How does a small helical protein grip a surface where charged side chains crowd around hydrophobic ones? Covering the nonpolar parts is rewarding, but burying a charge without a partner is costly. That is the problem posed by this site on a DUF2218 domain-containing protein from Alteromonadaceae.

Target sequence: MSIIEQVASQKQADFIADLQVSGFNPSKMINRLCKHFSHKINAVWNENQGFIEFEMGFCQLDAQGELLVFQCGAKTESELTEITDCMDSHFIRFAKQADESVRPLLMWRVTHTKEGNQND

Starting binder, 63 residues built around two helices: PPSAESSREIIRQNKEFRELIDKILAEFKAEKAARGGSGASSEEDDDELWRRIEAAWEALDAQ

Structure prediction before any mutation:
């Protein structure tokens, strides 16, 4: 188990946001994003994985062939949105520049890891 | 131990960062069009664009 996987397994989240993109070099993008955040917050990465530790949650990056896979997590949906907005600003702008056909399809898939009971 | 909420600061800086990136992208596209550029970005184009973006990040952090 890599050090990145070990750090990621210690974080818990009630809300998860997933995004998968293609059309660029995933390893280069992992390095660019993690290096940027590492100036101010904890970020660890290698050519295949990245983990960015926010105070309110996390963002994990994973290179899977030509795909870059994002998984963000937080305790609340509001905090998750703050993290995904940050990643959108730093990443989605680049995806739009690199491939216009990808721009309209870049949507985070948000799930609640613990489904609460709902009254009718 | 950390003395401040650095994550919240990064999130608040996003607006300035996004505006700066928009300006850089517009300039880069205009320069490529003036050369008669024909379409898809090359890896060399991406590397140059990224260098400009990194420089802008450093300039904002220095303020």
């Amino acid at each position: 188990m890599s050090i990145i996987e070990q750090v990621a397994s210690q974080k818990q989240a009630d809300f998860i946001a997933d995004l998968q993109v293609s059309g660029f070099n995933p390893s280069k993008m992992i390095n660019r994003l993690c290096k940027h955040f590492s100036h101010k917050i904890n970020a660890v990465w290698n050519e295949n994985q990245g983990f960015i530790e926010f105070e309110m949650g996390f963002c994990q990056l994973d290179a899977q062939g030509e795909l870059l896979v994002f998984q963000c997590g937080a305790k609340t949906e509001s905090e998750l949105t703050e993290i995904t907005d940050c990643m959108d600003s730093h990443f989605i702008r680049f995806a739009k520049q690199a491939d216009e056909s990808v721009r309209p399809l870049l949507m985070w898939r948000v799930t609640h890891t613990k489904e609460g009971n709902q009254n009718d | 131990p950390p003395s401040a909420e650095s994550s919240r600061e990064i999130i608040r800086q996003n607006k300035e960062f996004r505006e700066l990136i928009d300006k850089i992208l517009a300039e880069f596209k205009a320069e490529k069009a003036a050369r008669g550029g024909s379409g898809a970005s090359s890896e060399e184009d991406d590397d140059e664009l990224w260098r400009r973006i990194e420089a802008a990040w450093e300039a904002l952090d220095a303020q």

All structures and outcomes here are computational predictions, based on scoring the interface rather than on experimental measurement. Each step changes only the binder and is compared with the baseline, the best design up to that point.

## Step 1: positions 7, 18 and 49

Q: What happens with aspartate in place of Ser7, glutamine in place of Arg18 and isoleucine in place of Leu49?

A: The variant scores below the baseline. It has no reliable pose, so only the old contacts offer clues. Ser7 hydrogen-bonds to the backbone of target Glu55, where aspartate might be repelled by the acidic side chain. Arg18 hydrogen-bonds to target Ser89, while Leu49 has no lasting contact.

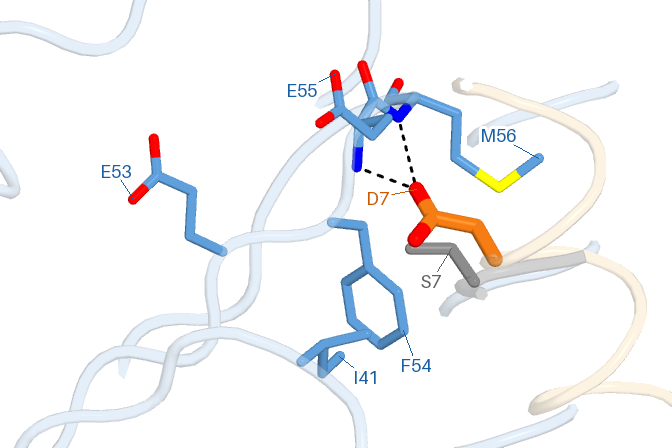
Aspartate in place of Ser7 near target Phe54, Glu55 and Met56, with the old side chain gray, the new one orange and target residues blue. Here and below, any dashes link polar atoms that lie close in one sampled model; the description keeps to bonds found in a majority of the models.

## Step 2: positions 5, 22 and 57

Q: How about aspartate in place of Glu5, valine in place of Asp22 and aspartate in place of Trp57?

A: The calculation disfavors them and cannot place the binder with confidence. Glu5 is not a steady contact, but Asp22 pairs with target Arg93, and Trp57 rests against target His36 and His90. Losing either the charge pair or the broad ring could be responsible.

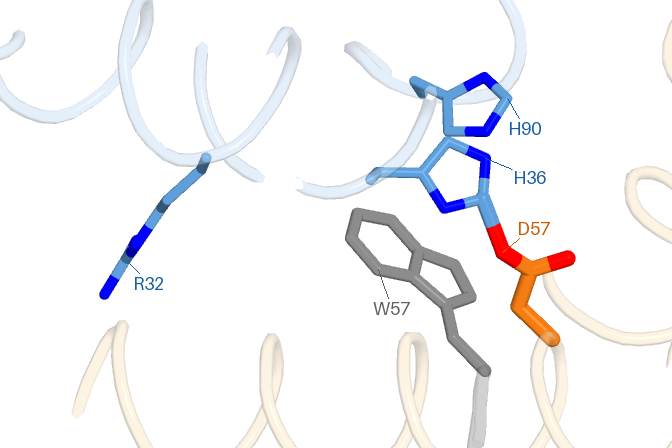
Aspartate in place of Trp57, with target Arg32, His36 and His90.

## Step 3: positions 39 and 44

Q: What do serine in place of Gly39 and aspartate in place of Glu44 do?

A: They are predicted to destabilize the complex, and no dependable pose emerges. Neither the loop glycine nor the second-helix glutamate holds onto the target, so contacts do not explain this.

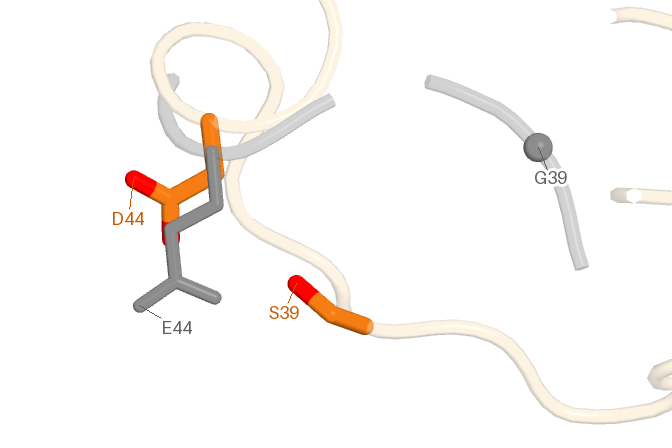
Serine in place of Gly39 and aspartate in place of Glu44, overlaid on the earlier pose, with no target residue close enough to draw.

## Step 4: positions 14 and 29

Q: What follows from threonine in place of Asn14 and glutamate in place of Lys29?

A: The design scores level with the baseline, which stays. Asn14 lies against target Cys86 and hydrogen-bonds to target His90, whereas threonine only grazes target Asp85, Cys86 and Ser89. New contacts elsewhere, including binder Phe17 against target Ser89, may compensate. Position 29 merely brushes target Gln97 with either charge.

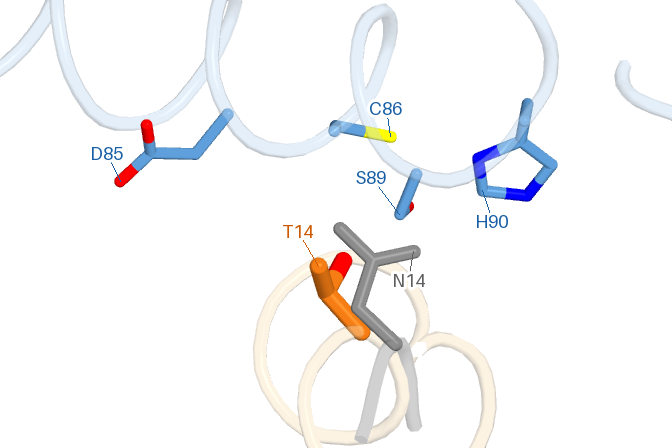
Threonine in place of Asn14, with target Asp85, Cys86, Ser89 and His90.

## Step 5: positions 4 and 41

Q: And valine in place of Ala4, with alanine in place of Ser41?

A: The calculation finds little difference, and neither is kept. Valine sits more fully against target Glu55, while the loop loses a faint touch on target Ala98.

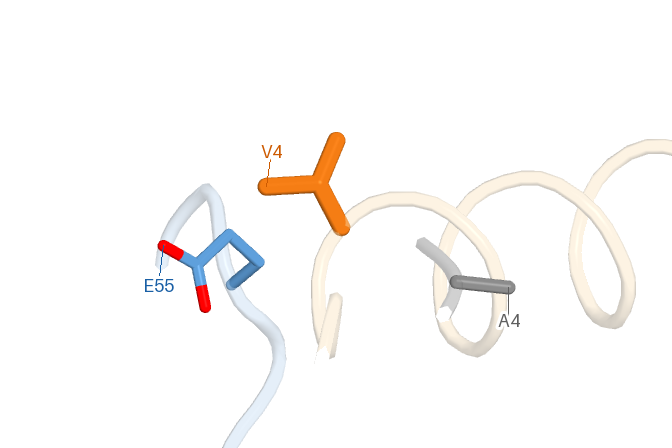
Valine in place of Ala4 beside target Glu55, with the old binder overlaid on the new pose.

## Step 6: positions 14 and 21

Q: How do valine in place of Asn14 and leucine in place of Ile21 fare?

A: This design is expected to be a much stronger binder and becomes the baseline. Valine gives up the hydrogen bond to target His90 and settles against target Asp85 and Cys86. Since the similarly shaped threonine brings no gain in step 4, a fully nonpolar side chain may suit this spot. Position 21 stays out of steady contact, though its contribution cannot be separated.

The pose also shifts. Binder Lys15 pairs with target Glu82, and binder Arg18 escapes the like charge of target Arg93, which loses its salt bridge to binder Asp22.

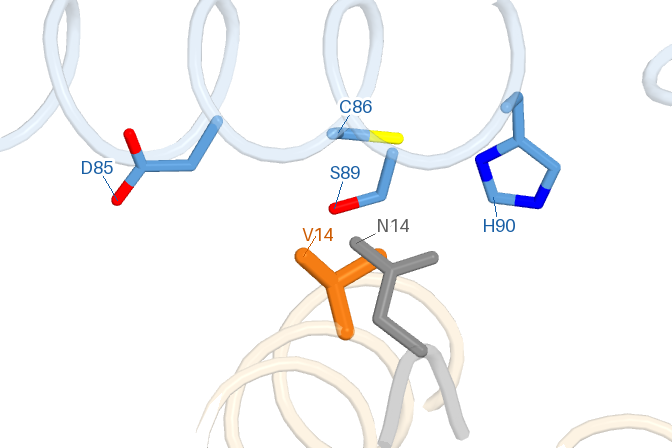
Valine in place of Asn14, with target Asp85, Cys86, Ser89 and His90.

## Step 7: positions 4 and 61

Q: What comes of arginine in place of Ala4 and glutamate in place of Asp61?

A: The pair outperforms the baseline in silico and is carried forward. Arginine makes lighter contact with target Glu55 than alanine does. The longer glutamate keeps the salt bridge that Asp61 now makes with target Arg93, and binder Glu54 joins in. Surrounding that positive charge with acids plausibly explains the gain.

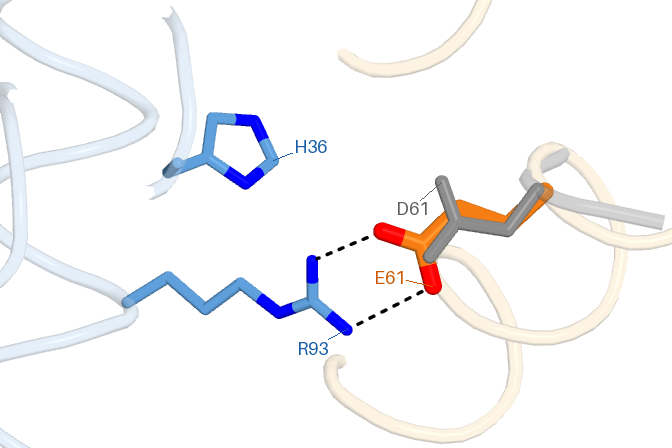
Glutamate in place of Asp61, with target His36 and Arg93.

## Step 8: positions 18 and 54

Q: What happens with phenylalanine in place of Arg18 and aspartate in place of Glu54?

A: The variant scores far below the baseline and lacks a trustworthy pose. Phenylalanine cannot reproduce Arg18's salt bridge to target Asp85 or its hydrogen bond to target Ser89. Aspartate may be too short to reach Glu54's partners, target Arg93 and Gln97.

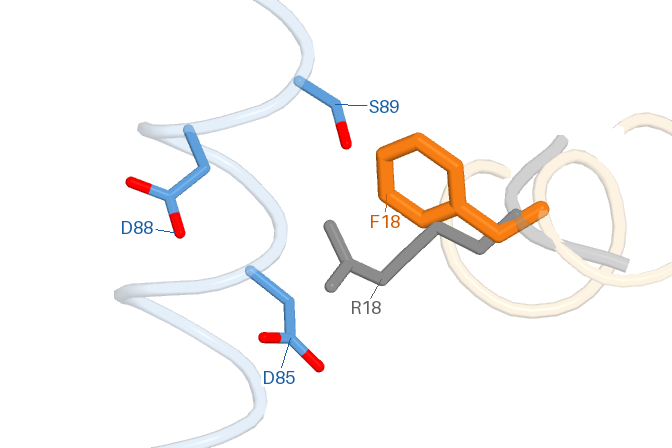
Phenylalanine in place of Arg18, overlaid on the earlier pose, with target Asp85, Asp88 and Ser89.

## Step 9: positions 4, 18 and 50

Q: How about alanine in place of Arg4, phenylalanine in place of Arg18 and phenylalanine in place of Trp50?

A: These are predicted to destabilize the complex greatly, leaving the pose uncertain. Arg18's polar contacts are again forfeited, and a smaller ring replaces the tryptophan lying on target Ile92 and Lys96. Arg4 has only a glancing contact to lose.

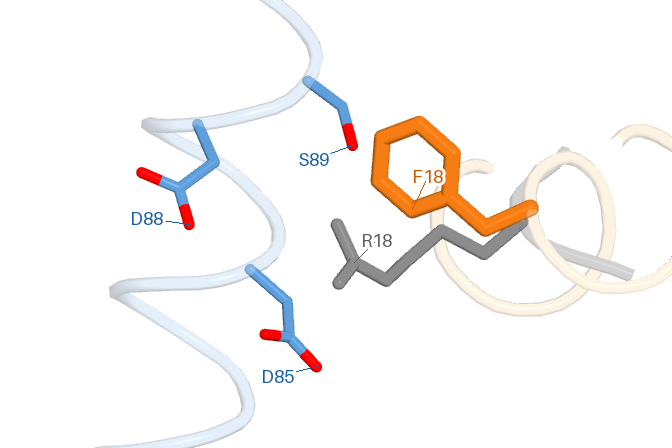
Phenylalanine in place of Arg18, laid onto the earlier pose near target Asp85, Asp88 and Ser89.

## Step 10: positions 18, 46 and 50

Q: What about phenylalanine in place of Arg18, arginine in place of Asp46 and phenylalanine in place of Trp50?

A: The calculation favors this combination, making it the new baseline. Phe18 lies across target Asp85, Ser89 and Arg103, while Phe50 covers target Ile92, Lys96 and now Ala98. Arg46 abandons aspartate's salt bridge with target Arg103 and just skims target Ala98.

Both phenylalanines also appear in step 9, so context matters. Perhaps releasing target Arg103 lets it meet the Phe18 ring, although the two variants also differ at binder position 4.

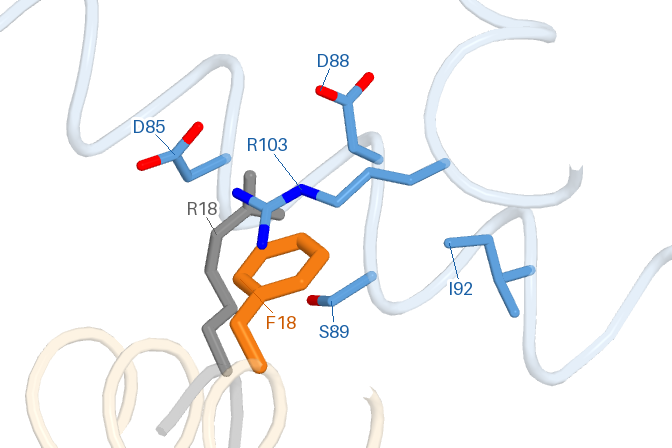
Phenylalanine in place of Arg18, with target Asp85, Asp88, Ser89, Ile92 and Arg103.

## Step 11: positions 4 and 40

Q: What do alanine in place of Arg4 and glutamate in place of Ala40 do?

A: They perform on a par with the baseline and are not adopted. Either residue at position 4 rests on target Glu55, and loop position 40 stays off the interface. This suggests that losing Arg4 is not the main trouble in step 9.

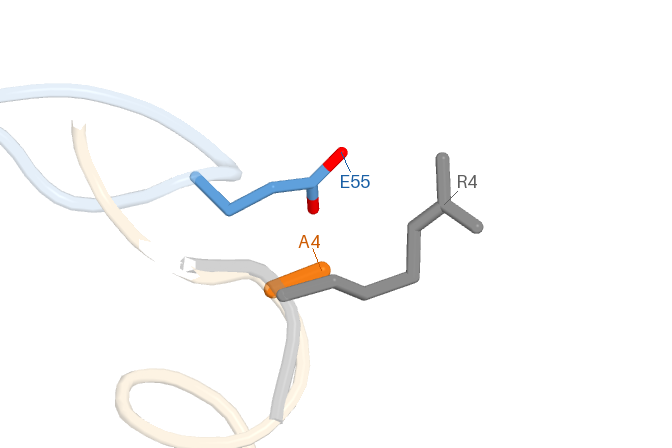
Alanine in place of Arg4, beside target Glu55.

## Step 12: positions 14, 18 and 46

Q: How do phenylalanine in place of Val14, leucine in place of Phe18 and aspartate in place of Arg46 fare?

A: A much weaker binder is expected. The pose changes: Phe14 meets target His36, Phe37, Lys40 and His90, Leu18 meets target Ser89, His90 and Arg93, and Asp46 grazes target Arg32. The ring may be too bulky for valine's spot, but no single change can be blamed.

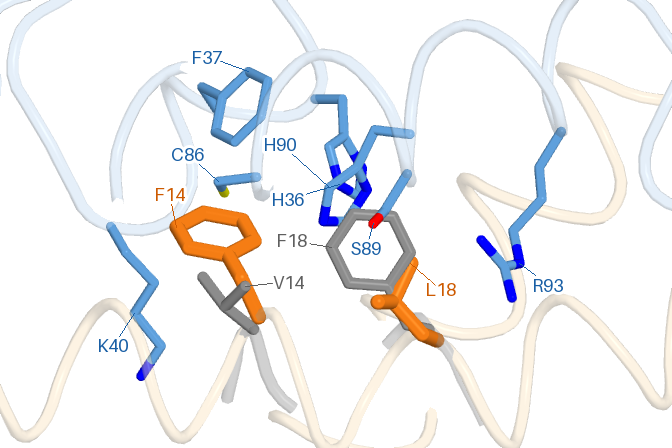
Phenylalanine in place of Val14 and leucine in place of Phe18 near target His36, Phe37, Ser89 and His90, with the old binder overlaid on the new pose.

## Step 13: positions 4 and 62

Q: And alanine in place of Arg4, with serine in place of Ala62?

A: Predicted stability hardly moves, so the baseline stands. Alanine again maintains contact with target Glu55, and position 62 has no steady partner either way.

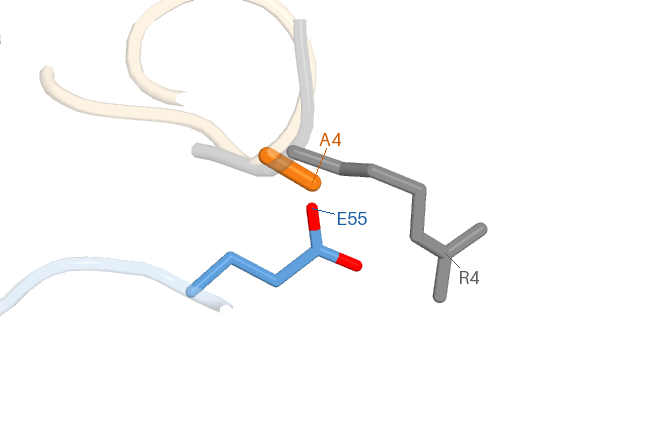
Alanine in place of Arg4, next to target Glu55.

## Step 14: positions 11, 50 and 61

Q: What follows from glycine in place of Ile11, valine in place of Phe50 and alanine in place of Glu61?

A: The variant underperforms badly in silico, with no convincing pose. Glycine removes Ile11's packing against target Met56 and Glu82 and may loosen the helix. Valine offers less surface to target Ile92 and Lys96, and alanine cannot pair with target Arg93.

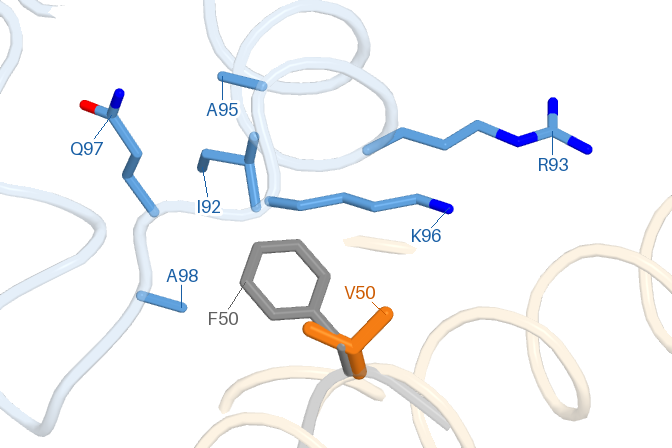
Valine in place of Phe50, overlaid on the earlier pose, with target Ile92, Lys96 and Ala98.

## Step 15: positions 7, 8 and 22

Q: What comes of glycine in place of Ser7, isoleucine in place of Arg8 and alanine in place of Asp22?

A: The calculation strongly disfavors them and yields no reliable placement. Target Glu55 stands to lose both Ser7's hydrogen bond and Arg8's salt bridge. That seems a likelier cause than losing Asp22, which only brushes target Arg103.

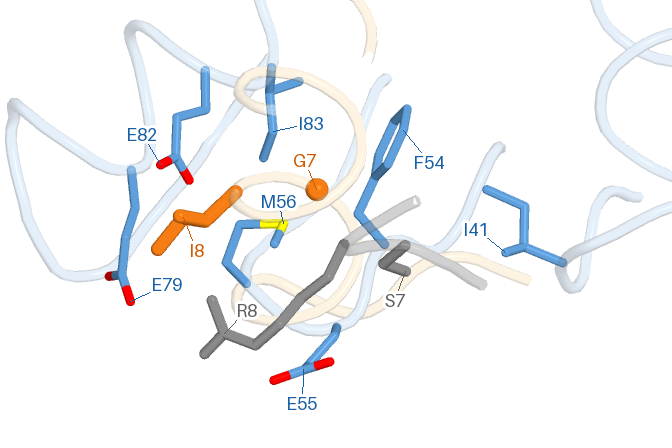
Glycine in place of Ser7 and isoleucine in place of Arg8, overlaid on the earlier pose, with target Phe54, Glu55, Met56 and Glu82.

## Step 16: positions 46 and 54

Q: What happens with glutamate in place of Arg46 and aspartate in place of Glu54?

A: The design scores far below the baseline, and its pose is unresolved. As in step 8, shortening Glu54 may break the bridge to target Arg93. Arg46's faint contact with target Ala98 explains little, though every variant pairing Phe18 with an acid at 46 fares poorly.

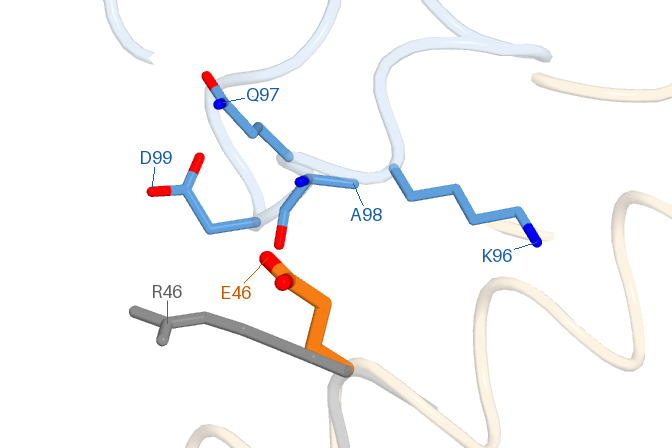
Glutamate in place of Arg46, overlaid on the earlier pose, with target Lys96, Gln97, Ala98 and Asp99.

## What this target wants

The best design comes from step 10 and includes the changes from steps 6 and 7. It scores far above the start, with a confidently predicted interface.

Final binder: PPSRESSREIIRQVKEFFELLDKILAEFKAEKAARGGSGASSEEDRDELFRRIEAAWEALEAQ

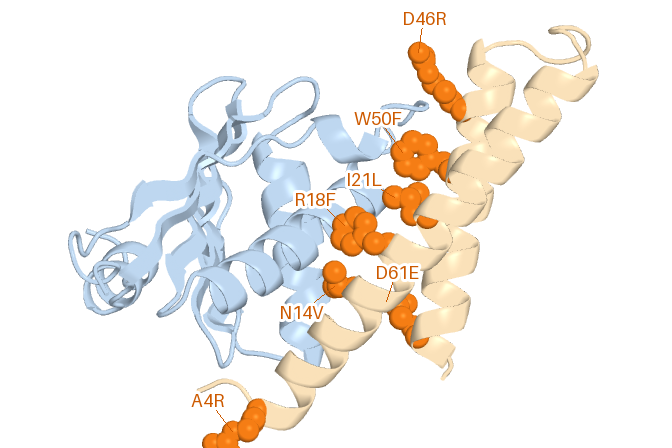
The final complex, with the target pale blue, the binder pale orange and side chains that differ from the start shown as orange spheres.

On the binder's first helix, the predictions favor Ser7 and Arg8 as polar partners for target Glu55, followed by a nonpolar stripe. Ile10 meets target Phe37 and Ile41, Ile11 meets target Met56, compact Val14 meets target Cys86, and Phe17 and Phe18 cover target Ser89. On the second helix, they favor rings at 50 and 57 and long acids at 54 and 61 for target Arg93. Phe18 and Phe50 are favored only alongside Arg46, while position 4 accepts alanine or arginine.

Because the changes come in groups, the cautions are inferences. The predictions argue against bulk at binder position 14, shortening Glu54, pairing Phe18 with an acid at 46, replacing the interface rings with small side chains, and putting glycine on the first helix's binding face.